Scientist: What is the target, and where does the binder sit?

Colleague: It is a bacterial CRM domain-containing protein. The site spans a positively charged helix near its amino terminus and a nearby strand leading into a loop.

Scientist: Here is the target sequence: MLTGKQKRFLRAQANVLRPLMQIGKNELTDNFLKQLLPALEKRELIKISILQNTDLTPKQVAQWLVDQNLDLEVPQTIGHSLLVYRPASKEKYQVISKKVQAI

And here is the starting design, a 93-residue minibinder: GNEELVQELIDLAKNPNSSPEEIYAQIQKAEAADPDDDFDEAEDALYDYAEDLINNGSRSEKKKAAKALKKAFLKLAKKRDPSFLALAEAISQ

Structure prediction before any mutation:
């Protein structure tokens, strides 16, 4: 579970991120997770946009992600955008997570 | 620990007549009062309030808040905590 200081660090890193993935209606699925988890393994921190043609909120998406019990954290939900964090399991990809652990 | 000073900060954030300088000064005041304690409490409370307002507030509430908060968030992002930059951009939309 992230501390407030760790969340602030991750949110600051997100300032230079563009959305890597999009979520539309009916896309909270296992297939979405199969795309999301490999991206998180390599990047650790990604920004997701929610298509505005759906009634999904960032809070609903964030709750769904956390409920998967896959060590997913969502340190930011603003408008139709959310920030998703998962520390990489492979050491060669542990760049952001090493900085988070040092906080 | 500075619960009263943090509440005053949130009250300033809710008041559409507050200036960006008043909001920034209140954060500094809350942090200076107990620099050895959890000095991030004021920032975390303000961040959480603003995130909730952006996501769940009415268009009128967000427009009123943008008068006071956008410049304060830009100042915070530049001087103290870059995480406020996204809030500054979103609050005015």
């Amino acid at each position: 579970m992230l501390t407030g200081k760790q969340k602030r660090f991750l949110r600051a890193q997100a300032n230079v991120l563009r959305p890597l993935m999009q979520i539309g209606k009916n896309e909270l699925t296992d297939n979405f997770l199969k795309q999301l988890l490999p991206a998180l393994e390599k990047r650790e921190l990604i920004k997701i946009s929610i298509l505005q043609n759906t009634d999904l909120t960032p809070k609903q998406v964030a709750q769904w992600l956390v409920d998967q019990n896959l060590d997913l954290e969502v340190p930011q939900t603003i408008g139709h955008s959310l920030l998703v964090y998962r520390p990489a399991s492979k050491e060669k990809y542990q760049v952001i997570s090493k900085k988070v652990q040092a906080i | 620990g500075n619960e009263e000073l943090v509440q005053e900060l949130i009250d300033l954030a809710k008041n559409p007549n507050s200036s960006p300088e008043e909001i920034y000064a209140q954060i500094q005041k809350a942090e200076a009062a107990d620099p050895d304690d959890d000095f991030d409490e004021a920032e975390d409370a303000l961040y959480d309030y603003a995130e909730d307002l952006i996501n769940n507030g009415s268009r009128s509430e967000k427009k009123k808040a943008a008068k006071a908060l956008k410049k304060a968030f830009l100042k915070l992002a530049k001087k103290r905590d870059p995480s406020f930059l996204a809030l500054a951009e979103a609050i005015s939309q």

Colleague: It meets the target through its third and fifth helices and a loop. All structures and binding effects here are computed predictions, plausible but unmeasured.

Scientist: What happens with the binder's asparagine 55 to leucine and alanine 86 to aspartate?

Colleague: Predicted binding is far weaker than for the starting design. In helix 3, Asn55 hydrogen-bonds to the target's Thr77 and Gly79, while Ala86 in helix 5 only grazes the target. The variant has no reliable placement. Leucine cannot make those hydrogen bonds, a plausible cause, though the aspartate may contribute.

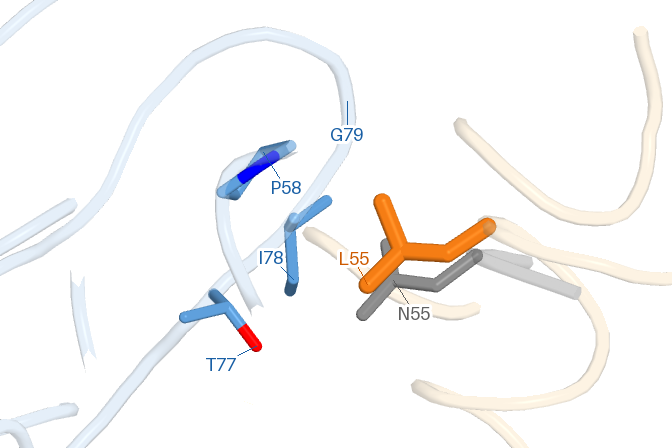
Asparagine 55 to leucine, with the old side chain gray, the new one orange, and target residues including Thr77 and Gly79 blue. In every panel, a dashed line is a polar contact in that particular model; the discussion ignores those that don't recur across predictions.

Scientist: And aspartate 81 to alanine, in a binder loop?

Colleague: Predicted affinity decreases, so the starting design remains the running best. Aspartate lies against the target's Arg8 and forms a salt bridge with it, whereas alanine makes no lasting contact. That charge pair probably helps hold the loop against the target.

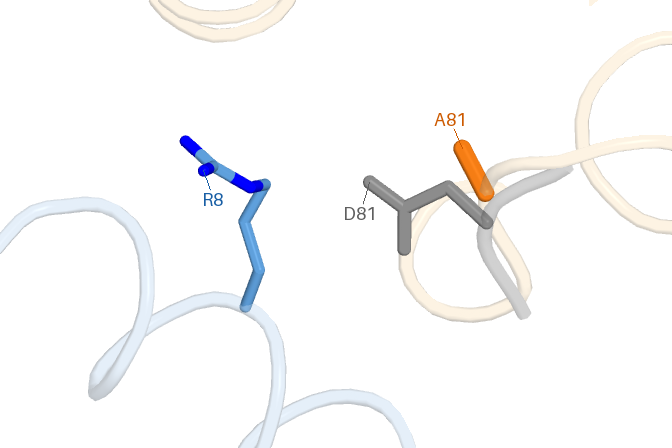
Aspartate 81 to alanine, beside the target's Arg8.

Scientist: What about glutamate 51 to arginine, in helix 3?

Colleague: The predicted effect is strongly negative. Glutamate rests on the target's Thr77 and hydrogen-bonds to its backbone; with arginine, no convincing complex emerges. A long, positive side chain that cannot accept a hydrogen bond may suit this strand poorly.

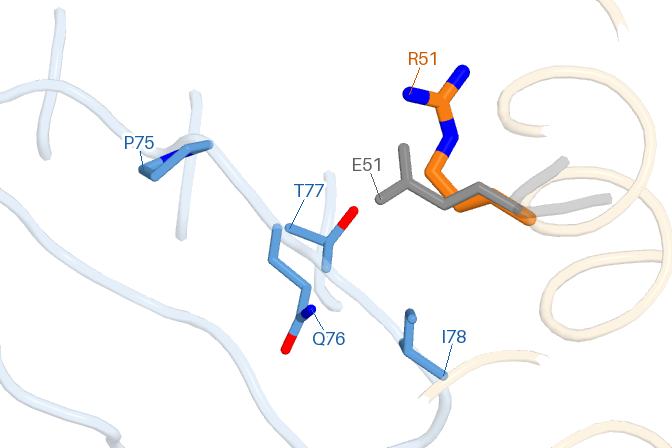
Glutamate 51 to arginine, near the target's Gln76, Thr77 and Ile78.

Scientist: Take aspartate 44 to tyrosine with asparagine 55 to phenylalanine, both in helix 3.

Colleague: The modelled interface deteriorates sharply, leaving the binder's position uncertain. Aromatic rings replace both the acid that pairs with the target's Arg8 and the amide that bonds to its Thr77 and Gly79. Lost polar interactions or added bulk at either position could be responsible.

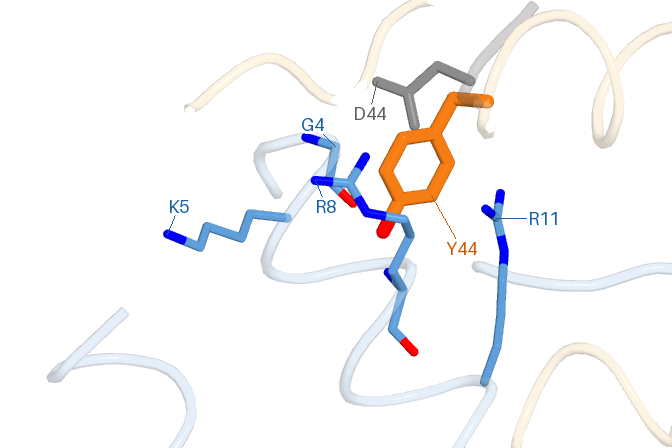
Aspartate 44 to tyrosine, overlaid on the earlier pose near the target's Lys5, Arg8 and Arg11.

Scientist: How do aspartate 34 to threonine and glutamate 43 to leucine fare?

Colleague: Predicted affinity increases, and this design becomes the running best. Loop position 34 has no persistent target contact before or after. In helix 3, Glu43 only brushes the target's Arg8, and leucine finds no steady partner. The contacts do not explain the gain.

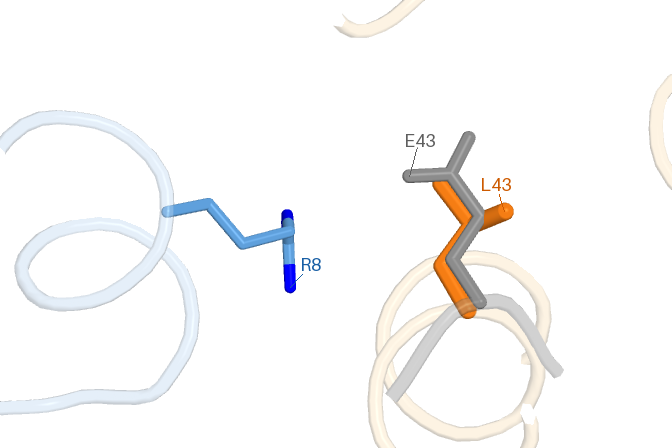
Glutamate 43 to leucine, with the target's Arg8.

Scientist: From there, what about leucine 85 to glutamate and alanine 86 to leucine, in helix 5?

Colleague: The pair is predicted to be deleterious and is dropped. Glu85 keeps leucine's contact with the target's Asn15 and adds a hydrogen bond. Leu86 settles against the target's Ala14 and Asn15, where alanine only skims the surface. Added contact evidently need not help, and the contacts leave this loss unexplained.

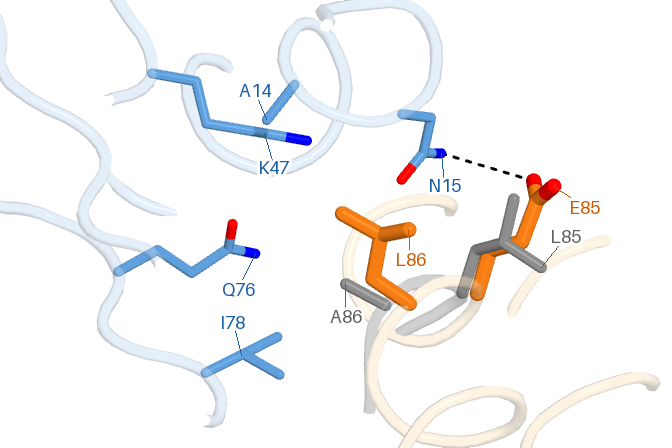
Leucine 85 to glutamate and alanine 86 to leucine, near the target's Ala14, Asn15 and Ile78.

Scientist: And glutamate 51 to isoleucine with alanine 86 to arginine?

Colleague: Predicted binding is much weaker than for the running best. Both new side chains lean on the target's Ile78, but position 51 loses its hydrogen bond to the Thr77 backbone. The binder's Leu87 also leaves Ile78, and its Asp40 loses a salt bridge to the target's Lys5. The new packing seems a poor exchange, though neither substitution can be singled out.

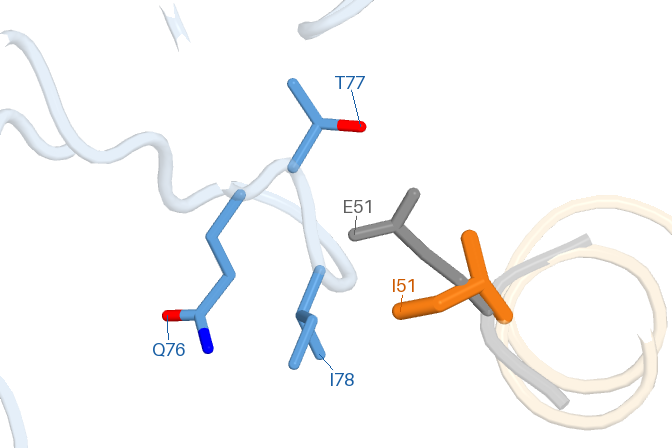
Glutamate 51 to isoleucine, beside the target's Gln76, Thr77 and Ile78.

Scientist: What does glutamate 51 to asparagine do?

Colleague: The predicted effect is positive, and Asn51 joins the running best. It keeps the hydrogen bond to the target's Thr77 backbone while giving up glutamate's packing against that residue. Together with the arginine and isoleucine designs, this suggests that a side chain able to accept a hydrogen bond matters here, and that a short, neutral one fits better.

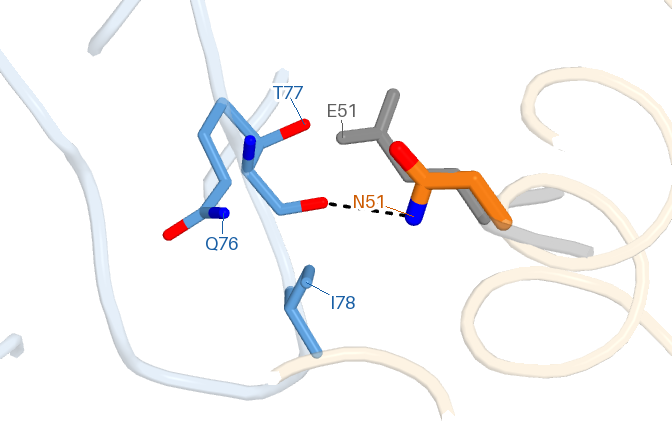
Glutamate 51 to asparagine, beside the target's Gln76, Thr77 and Ile78.

Scientist: How about aspartate 44 to phenylalanine?

Colleague: Predicted affinity decreases steeply. The salt bridge to the target's Arg8 is no longer possible, and the binder cannot be placed with confidence. This lone substitution shows that position 44 is itself sensitive, presumably to lost charge, added bulk or both.

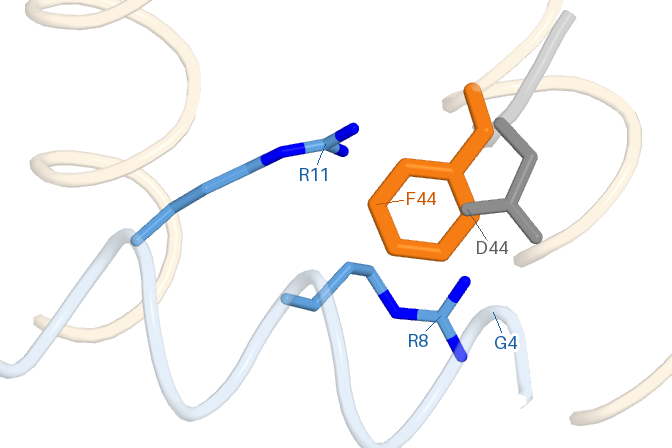
Aspartate 44 to phenylalanine, overlaid on the earlier pose near the target's Gly4, Arg8 and Arg11.

Scientist: And asparagine 55 to alanine with alanine 90 to serine?

Colleague: That design is predicted to be highly deleterious. Ala55 loses asparagine's hydrogen bonds to the target backbone at Thr77 and Gly79, and the binder's Pro82 comes away from the target's Ala12. Position 90, in helix 5, hardly reaches the target's Ile78 either way. The missing amide is the likelier cause, though it is not isolated.

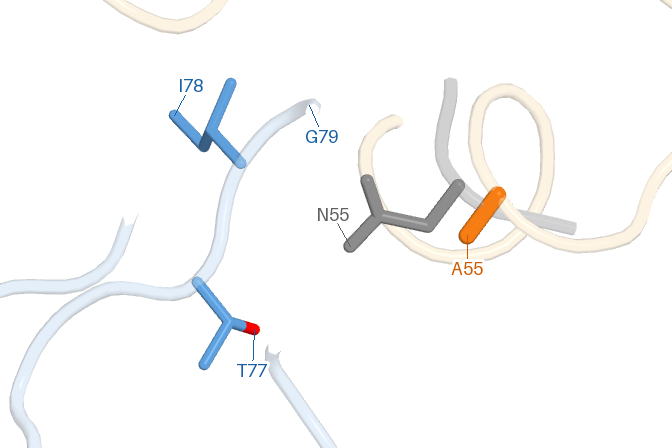
Asparagine 55 to alanine, with the target's Thr77, Ile78 and Gly79.

Scientist: What follows from serine 83 to glutamate and leucine 85 to serine, in helix 5?

Colleague: The modelled interface deteriorates. Glu83 retains serine's packing against the target's Arg8 and Arg11 and adds a salt bridge to Arg11. However, Ser85 scarcely meets the target's Asn15, where leucine rests, and the binder's Asp40 loses its bridge to the target's Lys5. Those losses may outweigh the new charge pair.

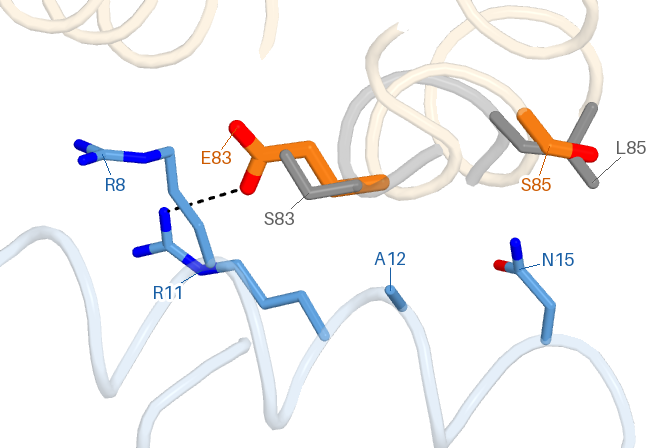
Serine 83 to glutamate and leucine 85 to serine, near the target's Arg8, Arg11 and Asn15.

Scientist: Consider aspartate 37 to alanine, in a loop, with tyrosine 47 to asparagine, in helix 3.

Colleague: Predicted binding is stronger, and both enter the running best. Ala37 gives up a salt bridge to the target's Lys5. Tyr47 lies against the target's Arg11 and hydrogen-bonds to its Gln76, whereas Asn47 lies against Arg8 and hydrogen-bonds to Arg11. The binder's Leu43, Asp44 and Asn51 gain contacts with the target's Arg8, Gly4 and Gln76 respectively, although its Asp40 stops packing against Arg8. Smaller side chains may let helix 3 seat better, but the credit belongs to the pair.

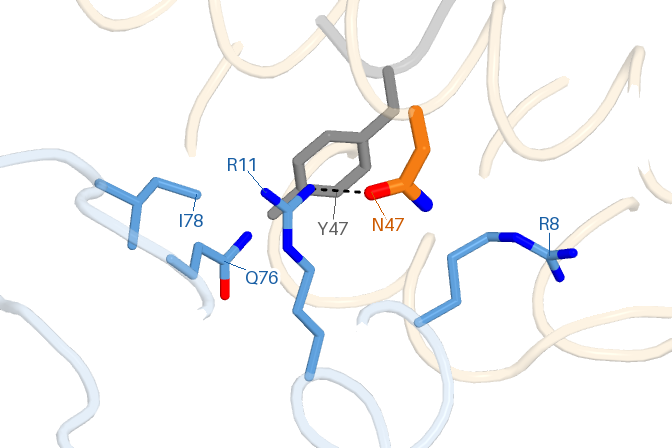
Tyrosine 47 to asparagine, among the target's Arg8, Arg11 and Gln76.

Scientist: What about aspartate 44 to methionine and leucine 85 to methionine?

Colleague: The predicted effect is very negative, with no dependable bound arrangement. In the running best, Asp44 touches the target's Gly4 and pairs with its Arg8, while Leu85 meets its Asn15. Methionine is flexible but cannot replace the charge, which may be the main problem.

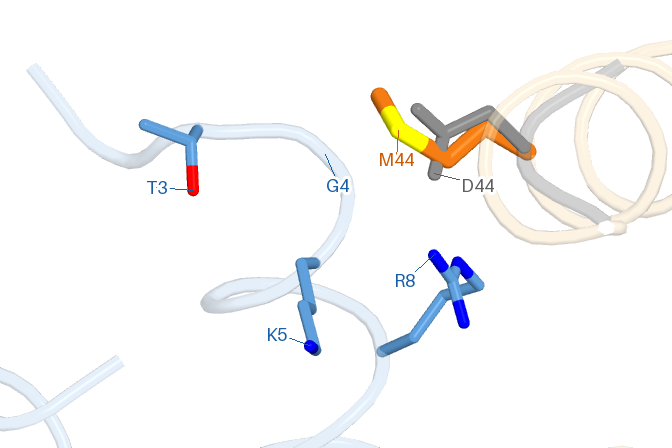
Aspartate 44 to methionine, overlaid on the earlier pose near the target's Gly4, Lys5 and Arg8.

Scientist: And aspartate 40 to glutamine with aspartate 44 to methionine?

Colleague: Predicted affinity decreases greatly, and the complex becomes uncertain. Asp40, a helical turn from Asp44, forms salt bridges with the target's Lys5 and Arg8. Neutralizing both acids probably removes much of the attraction to this basic patch.

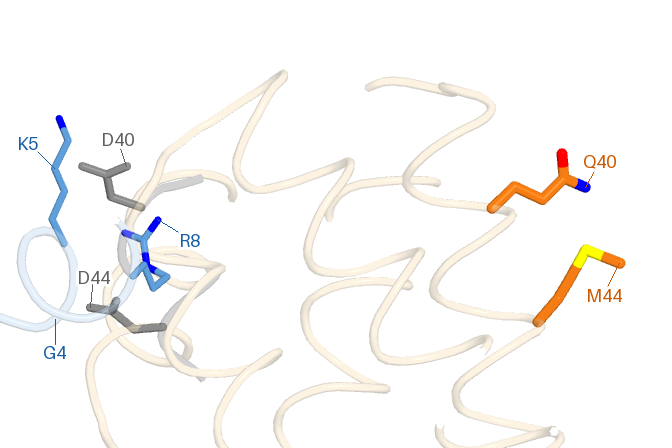
Aspartate 40 to glutamine and aspartate 44 to methionine, overlaid on the earlier pose by the target's Gly4, Lys5 and Arg8.

Scientist: How do proline 82 to threonine and serine 83 to lysine fare, at the start of helix 5?

Colleague: The modelled interface deteriorates severely. Pro82 sits against the target's Ala12 and hydrogen-bonds through its own backbone to the target's Asn15, while Ser83 nestles among the target's Arg8, Arg11 and Ala12. The variant has no trustworthy placement. Lysine may be crowded or repelled by the arginines, and losing proline may loosen the start of the helix.

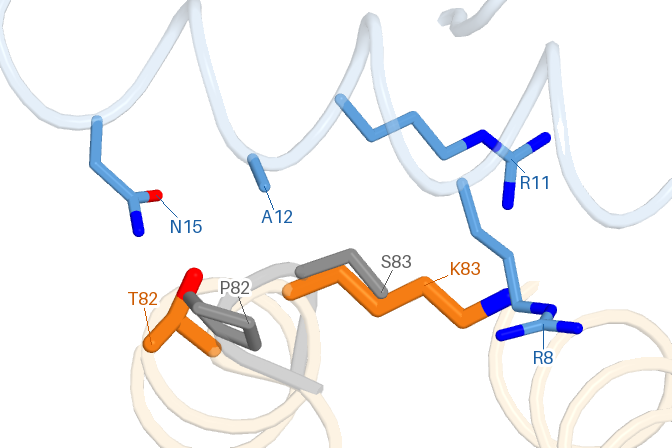
Proline 82 to threonine and serine 83 to lysine, overlaid on the earlier pose by the target's Arg8, Arg11, Ala12 and Asn15.

Scientist: What does asparagine 55 to histidine do?

Colleague: Predicted binding is far weaker, with no clear docking position. In the running best, Asn55 hydrogen-bonds to both the backbone and side chain of the target's Thr77. Histidine can form hydrogen bonds too, so this position seems to need asparagine's size and geometry as well as its polarity.

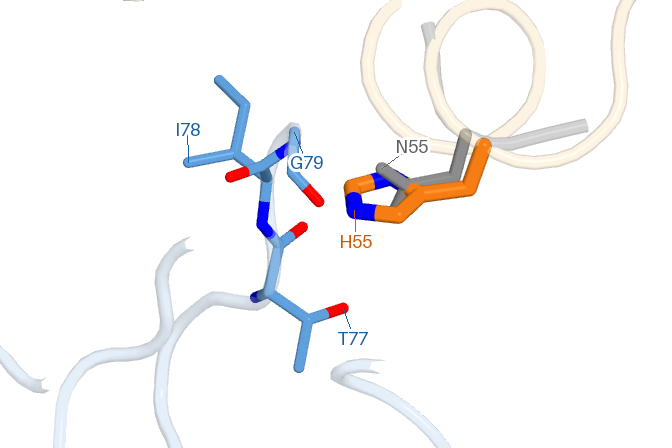
Asparagine 55 to histidine, overlaid on the earlier pose near the target's Thr77, Ile78 and Gly79.

Scientist: And aspartate 44 to leucine with alanine 86 to tyrosine?

Colleague: The combination is predicted to be strongly deleterious, and no reliable complex results. Leucine cannot reproduce aspartate's salt bridge to the target's Arg8. Tyrosine may also crowd the target's Asn15 and Ile78, which alanine touches only lightly. The two effects cannot be separated.

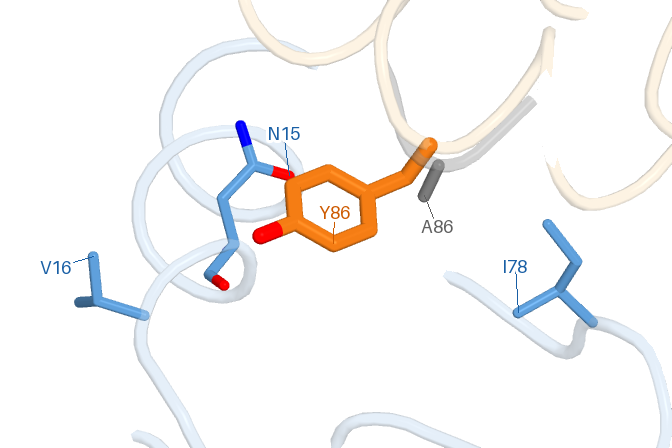
Alanine 86 to tyrosine, overlaid on the earlier pose near the target's Asn15, Val16 and Ile78.

Scientist: Which design is best overall?

Colleague: The one carrying aspartate 34 to threonine, aspartate 37 to alanine, glutamate 43 to leucine, tyrosine 47 to asparagine and glutamate 51 to asparagine. Its predicted binding is far stronger than the starting design's, and its interface is modelled with confidence.

Its sequence is: GNEELVQELIDLAKNPNSSPEEIYAQIQKAEAATPDADFDEALDALNDYANDLINNGSRSEKKKAAKALKKAFLKLAKKRDPSFLALAEAISQ

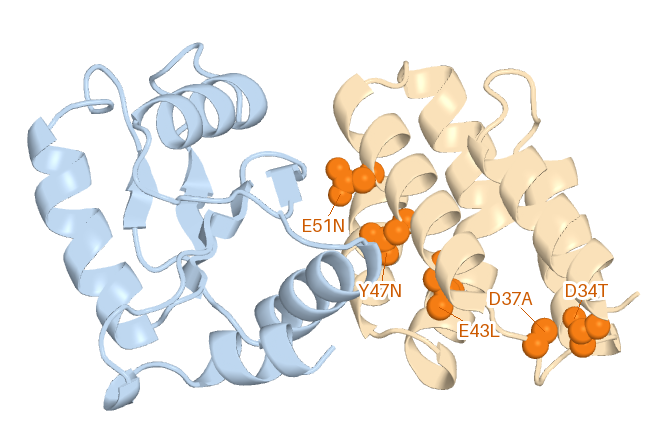
The whole final complex, with the target pale blue, the binder pale orange and side chains that differ from the start as orange spheres.

Scientist: So what does this target want from a binder?

Colleague: The predictions favor aspartates at binder positions 40, 44 and 81 around the target's Arg8, with Asp40 also reaching its Lys5. They favor short amides along helix 3: Asn47 for the target's Arg11, Asn51 for its Gln76 and Thr77 backbone, and Asn55 for its Thr77, though Asn47 is supported only as part of a pair.

Packing completes the modelled interface. The binder's Leu43, Pro82, small Ser83 and Leu85 meet the target helix, while its Ile54 and Ala90 cover the target's Ile78.

The predictions disfavor hydrophobic replacements for Asp44, removing the acid at 81, arginine at 51 and every replacement tried for Asn55. Designs that enlarge Ser83 or Ala86 also fare worse, though always alongside another substitution. Overall, they favor compact, well-placed polar side chains over extra bulk.